A phenylalanine on one strand of the target, a lipocalin-like domain-containing protein from an unclassified Undibacterium, lies in a site that mixes nonpolar side chains with several lysines. The binder is an antibody Fv, numbered sequentially along each chain. All structures and binding outcomes here are computational predictions, and none has been measured.

Target: MLALMVICPGYAFSLESAIKDKEQLLIGTWLKGLTAEIAALSADKLALYKSSSPLGEVVQYKADHSFVMYPPCGKKAEDLRKLGLSFIEGTWKINDAGDLVSEVSNKGKVFTQVSKIDWINEQLVLTIGKPGTGDRMGKYFGKFPPQCS

Starting design: VH: EVQLQESGPSLVKPSQTLSLTCSVTGDSISLYQWSWIRKFPGNKLEYMGYIDILDLTRYHPSLKSRISITRDTSKNQYYLQLNSVTTEDTATYYCASDGLDVWGAGTTVTVSS VL: DIVLTQSPATLSVTPGDSVSLSCRASQSVMFFVHWYQQKSHESPRLLIKYADALESGIPSRFSGSGSGTDFTLSINSVETEDFGMYFCQQDNSFPYTFGGGTKLEIK

Computed backbone of the complex, before any changes:
């Protein structure tokens, strides 16, 4: 007697809805490295961190499935600017496993990076590799595109 | 040109705290992030962590419970503190600029009874 | 953590030979790999940034290539001052990590 595997249409529809919900939460502008320590800064330090010379990577995920990423202010931004890479652009999608797939082109080569997406206390956490090593990301409210001063 | 120089004890006993100073000349430490790296016997390098212009720090996960990086912008110095050392903390310790393009000369610290 | 595996561990050459040193990442680091030289009793010296950008003041016999997970440091016509340790380093993902190194030594 063959066991009948019943695939409920509601499960397939729920997967599409769950992916779309993750996409809507991801769309926006984010500051990488926003942690509890940053959130606990004095009001003037927090305002400086959020609104000028960001010290973390700023990433904007757009509804058209494009993204743009600016390096943190400091030496890395200076080096990348000298190399003609003031920002990095690419495309994103959420795969069936619920992971973020990012594709970046540079010098005619395409780089693909897969990140596990978690939500911890309403913060986005993107992890490449070992669980628990992910970068926390918070909403970015500073000037966009970011300017280093 | 930016120059970095480490200073501190060359010998520390197990269970004690290792404290090192990095003195920076040629640029203000208030404008950039600054790093500590160590090199173990056998040529293994480990990035220990950094401090940024807001005094925010980020530490290697294996060290997070016992490391502290601080700075004093009025002296143009930043500091490493590593608590509860063991013989496995014997290494040459380097301070380095943002992007790791300028390194100090290094200071060898031996942890021994 | 992203593991960088360098090979060979030791490379014995005669001055004038051309050599390639390998760095392989356990997952993609795109182009965020940097190369350092460390001679005995010296601090590390930056040679190459971002896979292929030669640092100012570094001789043109040094070059870098690769992307994703596979990276190469090349030395065209090794000179006697080139003997020492070579490390790759990634800053794509924290914690930043170094390769185990390649020792370039005289045959």
């Amino acid at each position: 007697m063959l066991a009948l595997m019943v695939i409920c249409p509601g499960y397939a529809f729920s997967l599409e809805s769950a992916i779309k919900d993750k996409e809507q939460l991801l769309i926006g502008t984010w500051l990488k490295g926003l942690t509890a320590e940053i959130a606990a800064l004095s009001a003037d330090k927090l305002a400086l961190y959020k609104s000028s010379s960001p010290l973390g990577e700023v990433v904007q995920y757009k509804a058209d499935h494009s993204f743009v990423m600016y390096p943190p202010c400091g030496k890395k931004a200076e080096d990348l600017r000298k190399l003609g890479l003031s920002f990095i652009e690419g495309t994103w999608k959420i795969n069936d496993a619920g992971d973020l797939v990012s594709e970046v082109s540079n010098k005619g080569k395409v780089f693909t990076q897969v990140s596990k997406i978690d939500w911890i206390n309403e913060q986005l956490v993107l992890t490449i590799g070992k669980p628990g090593t992910g970068d926390r990301m918070g909403k970015y409210f500073g000037k966009f595109p970011p300017q280093c001063s | 040109e930016v120059q970095l120089q480490e200073s501190g004890p060359s010998l520390v006993k197990p269970s004690q705290t290792l404290s090192l100073t990095c003195s920076v000349t040629g640029d203000s430490i208030s404008l950039y992030q600054w790093s500590w790296i160590r090199k173990f016997p056998g040529n293994k390098l480990e990035y220990m962590g950094y401090i940024d212009i807001l005094d925010l720090t980020r530490y290697h996960p294996s060290l997070k419970s016992r490391i502290s990086i601080t700075r004093d912008t009025s002296k143009n110095q930043y500091y490493l503190q590593l608590n509860s050392v063991t013989t496995e903390d014997t290494a040459t310790y380097y301070c380095a600029s943002d992007g790791l393009d300028v390194w100090g000369a290094g200071t060898t610290v031996t942890v021994s009874s | 953590d992203i593991v960088l595996t360098q090979s060979p561990a030791t490379l014995s050459v005669t001055p004038g030979d051309s050599v390639s040193l390998s760095c392989r990442a356990s997952q993609s680091v795109m182009f965020f790999v940097h190369w350092y030289q460390q001679k005995s009793h010296e601090s590390p010296r930056l040679l190459i940034k971002y896979a292929d950008a030669l640092e100012s003041g570094i001789p043109s016999r040094f070059s870098g290539s690769g992307s994703g997970t596979d990276f190469t440091l090349s030395i065209n016509s090794v000179e006697t001052e080139d003997f020492g340790m070579y490390f790759c380093q990634q800053d794509n993902s924290f914690p930043y990590t170094f390769g185990g190194g390649t020792k370039l030594e005289i045959k």

## Trial 1: heavy-chain D101G, light-chain M30R

In the starting design, heavy-chain D101 forms a salt bridge with target K75, and light-chain M30 packs against target V104 and F111. With both mutated, predicted affinity decreases sharply. No reliable pose emerges. Losing the charge pair or placing arginine against a nonpolar surface could each be responsible.

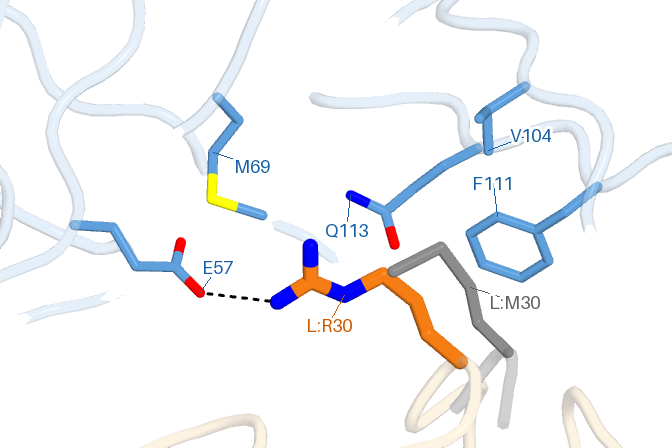
Light-chain M30R near target M69, V104 and F111, with the old side chain gray, the new one orange and target residues blue. These views use one predicted model apiece and draw its polar contacts as dashes; the description keeps to bonds found in a majority of the models.

## Trial 2: light-chain Q27Y/A53D

Q27 rests against target I128, and A53 against target L83. Predicted affinity increases, making this the best design so far. Y27 covers both I128 and G129, while D53 stays against L83. The broader aromatic contact may help, although the two effects are not separated.

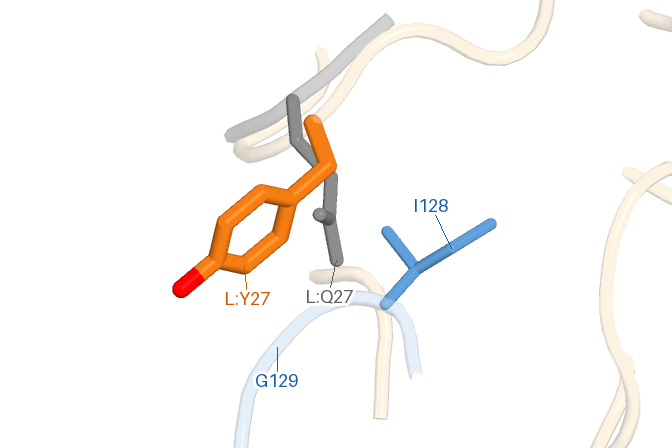
Light-chain Q27Y with target I128 and G129.

## Trial 3: light-chain F32S

F32, in CDR-L1, contacts target K76, L80 and I88. Serine decreases predicted affinity and is not kept. It makes no consistent contact, and a salt bridge appearing between heavy-chain K64 and target E37 does not compensate. The ring probably fills nonpolar space that serine cannot reach.

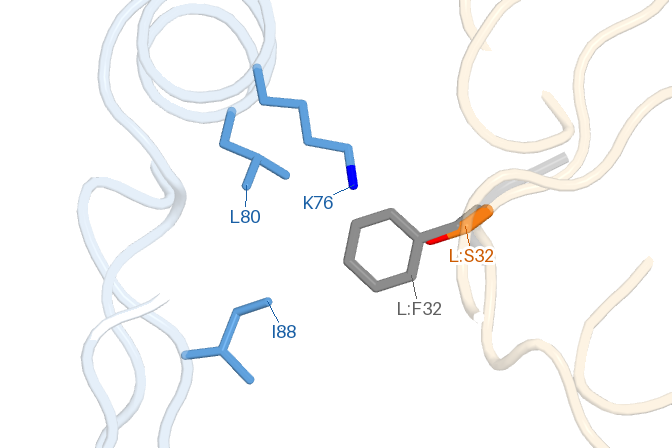
Light-chain F32S with target K76, L80 and I88.

## Trial 4: heavy-chain L54R, light-chain N92F

Heavy-chain L54 sits against target L48, Y49 and L55, while light-chain N92 grazes target Q113 and I128. The pair is set aside after a decrease in predicted affinity. R54 hydrogen-bonds to target S52 and the S53 backbone, and F92 makes only marginal contacts. Abandoning the leucine's nonpolar partners is a plausible cost, but F92 may contribute.

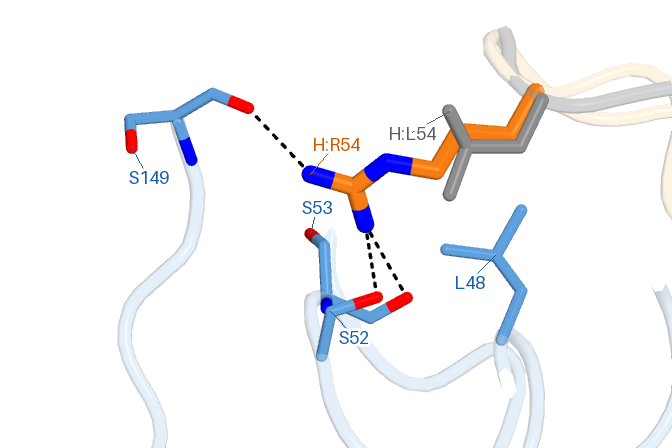
Heavy-chain L54R near target L48, S52 and S53, with the old binder superimposed on the new pose.

## Trial 5: light-chain S28L

The backbone of S28 hydrogen-bonds to target Q113. Predicted affinity is essentially unchanged, and serine stays. L28 meets target F111 while light-chain F31 loses touch with it, suggesting an exchange of contacts with no net gain.

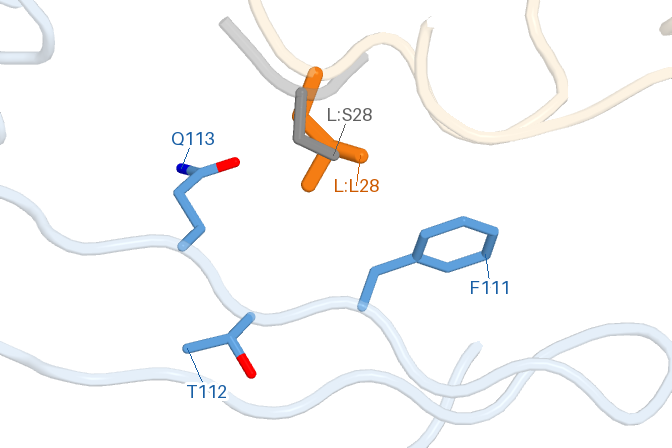
Light-chain S28L with target F111, T112 and Q113.

## Trial 6: heavy-chain T57R

T57, in CDR-H2, only brushes target E37. Arginine leaves predicted affinity about level and is not adopted. It skims target L34 and E37 without forming a salt bridge, so a nearby opposite charge appears insufficient by itself.

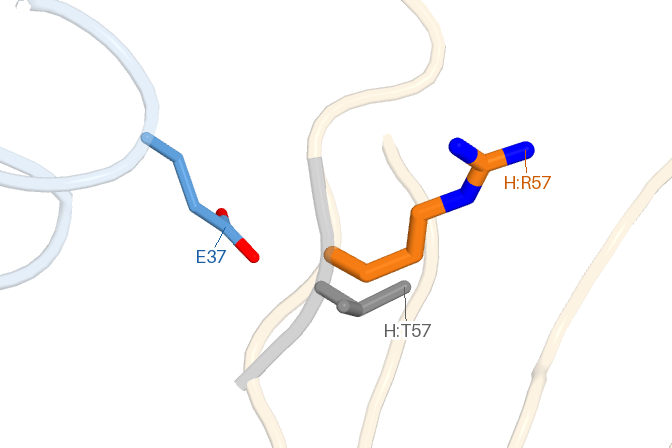
Heavy-chain T57R with target E37.

## Trial 7: heavy-chain L56V

L56 lies against target E37, I38 and L41. Predicted affinity holds steady, and leucine is retained. Valine keeps only the L41 contact, which suggests that the extra reach adds little.

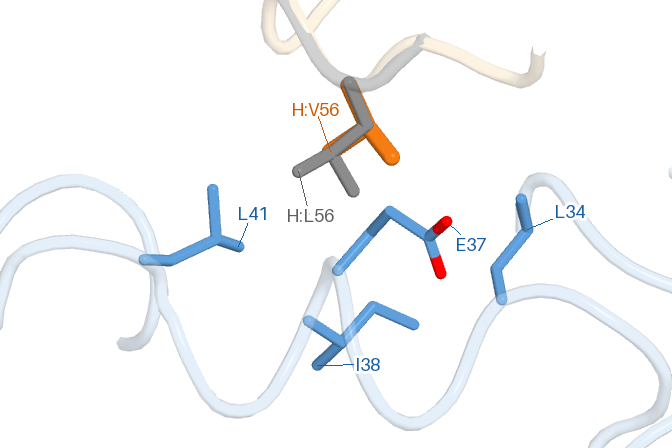
Heavy-chain L56V with target E37, I38 and L41.

## Trial 8: light-chain A51L

A51, in CDR-L2, has no persistent contact with the target. Leucine increases predicted affinity and joins the best design so far. L51 reaches target F111, light-chain S67 loses its contact there, and light-chain M30 gains one with target Q113. A larger nonpolar side chain probably covers the F111 ring more effectively.

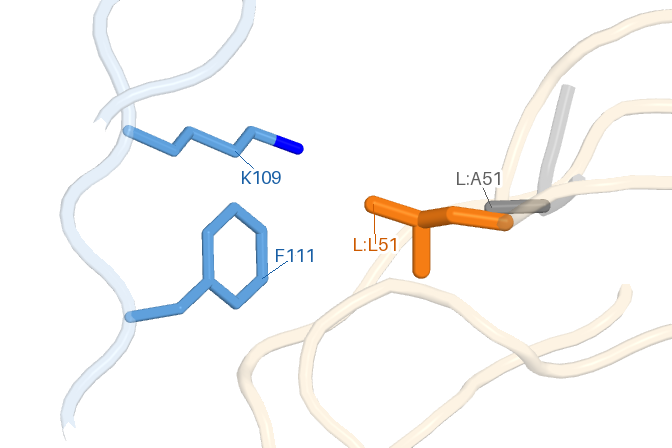
Light-chain A51L with target K109 and F111.

## Trial 9: heavy-chain D98S, light-chain F31N

Heavy-chain D98 packs against target K75 and hydrogen-bonds to its backbone. Light-chain F31 nestles among target L85, I88, N106 and F111. A large decrease in predicted affinity follows, and both original residues stay. The complex has no dependable pose, so the likely costs, a weaker hold on K75 and lost aromatic packing, cannot be told apart.

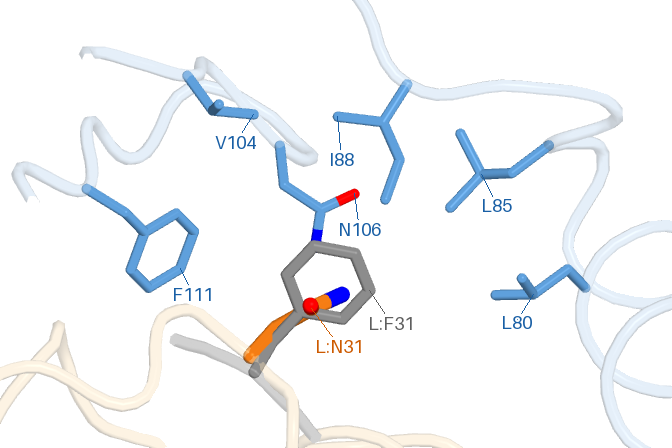
Light-chain F31N with target L85, I88, N106 and F111.

## Trial 10: light-chain D53N/S93D

D53 contacts target L83, and S93 lightly touches target I128. Predicted affinity shows no clear change, so neither mutation is carried forward. N53 keeps L83 and hydrogen-bonds to target K107, while D93 settles against I128. Unless the effects cancel, position 53 does not seem to require a negative charge.

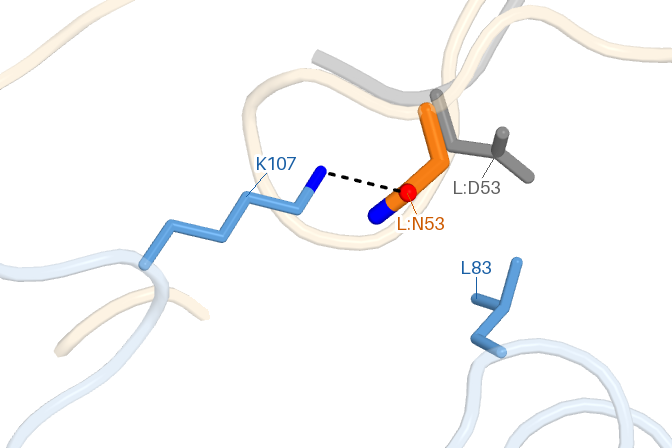
Light-chain D53N with target L83 and K107.

## Trial 11: light-chain V29F/M30F

V29 grazes target Q113, and M30 contacts target V104, F111 and Q113. Together the mutations increase predicted affinity and become part of the best design so far. F30 keeps the methionine's partners and adds target F67, M69 and S102, whereas F29 only skims F111, T112 and Q113. Neighboring light-chain F31 and F32 gain contacts with V104 and M69, respectively. Fuller packing of this largely nonpolar strand surface is the likely reason, though neither mutation is tested alone.

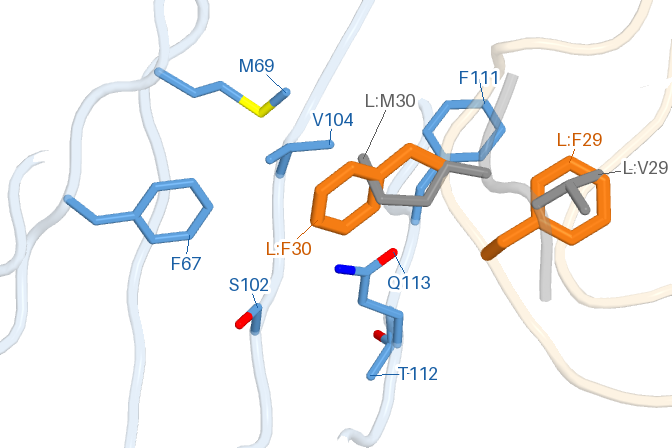
Light-chain V29F/M30F with target F67, M69, S102, V104, F111 and Q113.

## Trial 12: heavy-chain D52S

D52, in CDR-H2, rests on target L55. The mutation makes little difference to predicted affinity and is dropped. Serine scarcely reaches L55, and heavy-chain L54 also loses that contact, implying that packing on this loop residue contributes little.

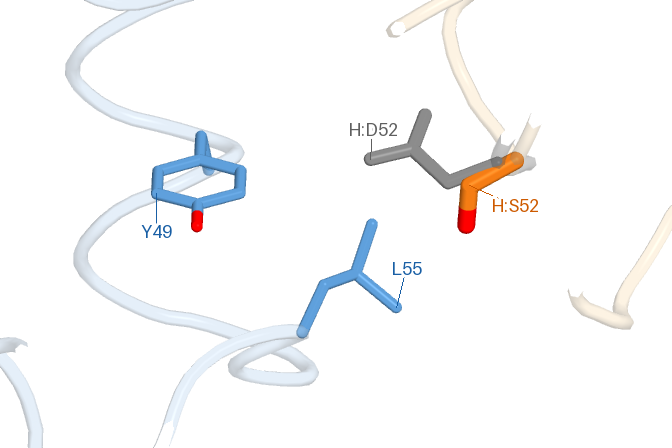
Heavy-chain D52S with target Y49 and L55.

## Trial 13: light-chain Y27Q/F29V

Y27 covers target I128 and G129, while F29 brushes target F111, T112 and Q113. Restoring both starting residues decreases predicted affinity, so the aromatics stay. Q27 retains the same partners and V29 grazes only Q113, but light-chain F32 loses target K76 and light-chain L51 loses F111. At least one of the two rings evidently helps, perhaps by positioning its neighbors.

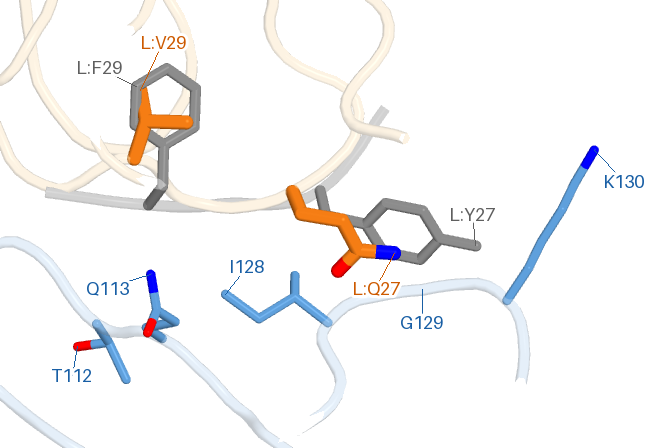
Light-chain Y27Q/F29V with target T112, Q113, I128 and G129.

## Trial 14: heavy-chain R58Y, light-chain F30T

Heavy-chain R58 forms a salt bridge with target D135, and light-chain F30 spans the strand surface from target F67 to Q113. Predicted affinity decreases steeply, and the pair is discarded. Y58 rests on target L34 with no salt bridge, and T30 touches only F111. Both lost charge pairing and lost packing may contribute.

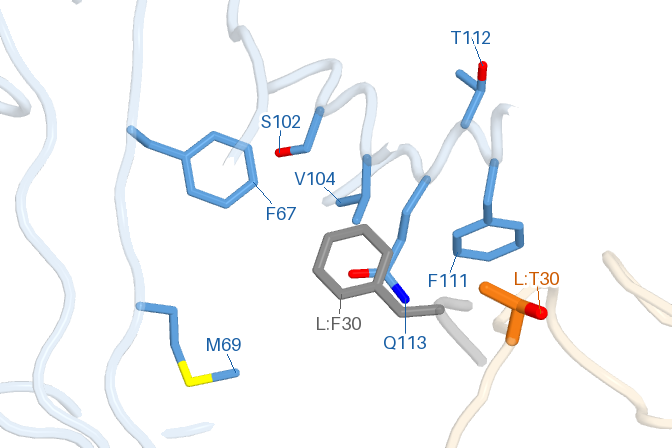
Light-chain F30T with target F67, M69, V104 and F111.

## What the predictions favor

The best design overall comes from trial 11 and carries light-chain Q27Y/V29F/M30F/A51L/A53D with the heavy chain unchanged. Its modelled interface is confident, and its predicted affinity is far above that of the starting design.

Final design: VH: EVQLQESGPSLVKPSQTLSLTCSVTGDSISLYQWSWIRKFPGNKLEYMGYIDILDLTRYHPSLKSRISITRDTSKNQYYLQLNSVTTEDTATYYCASDGLDVWGAGTTVTVSS VL: DIVLTQSPATLSVTPGDSVSLSCRASYSFFFFVHWYQQKSHESPRLLIKYLDDLESGIPSRFSGSGSGTDFTLSINSVETEDFGMYFCQQDNSFPYTFGGGTKLEIK

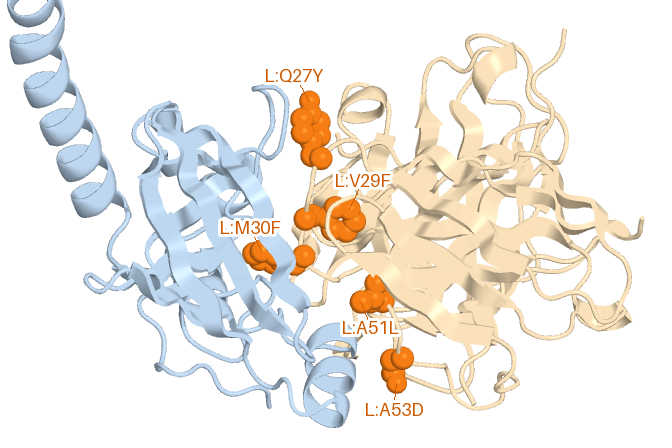
The final complex, with the target pale blue, the binder pale orange and side chains that differ from the start as orange spheres.

The predictions favor large nonpolar side chains against the surface around target M69, I88, V104 and F111. Single mutations support light-chain F32 and L51, the latter against F111. Paired mutations are consistent with phenylalanines at light-chain 30 and 31, and with an aromatic at 27, 29 or both.

Around this core, the favored design keeps heavy-chain D98 and D101 at target K75, heavy-chain R58 opposite target D135, and heavy-chain L54 against target Y49, although none is tested in isolation. Heavy-chain positions 52, 56 and 57 and light-chain 28 tolerate the substitutions tried without benefiting. The changes to avoid are small polar or charged residues at light-chain 30 to 32, particularly alongside the loss of a charged partner for K75 or D135.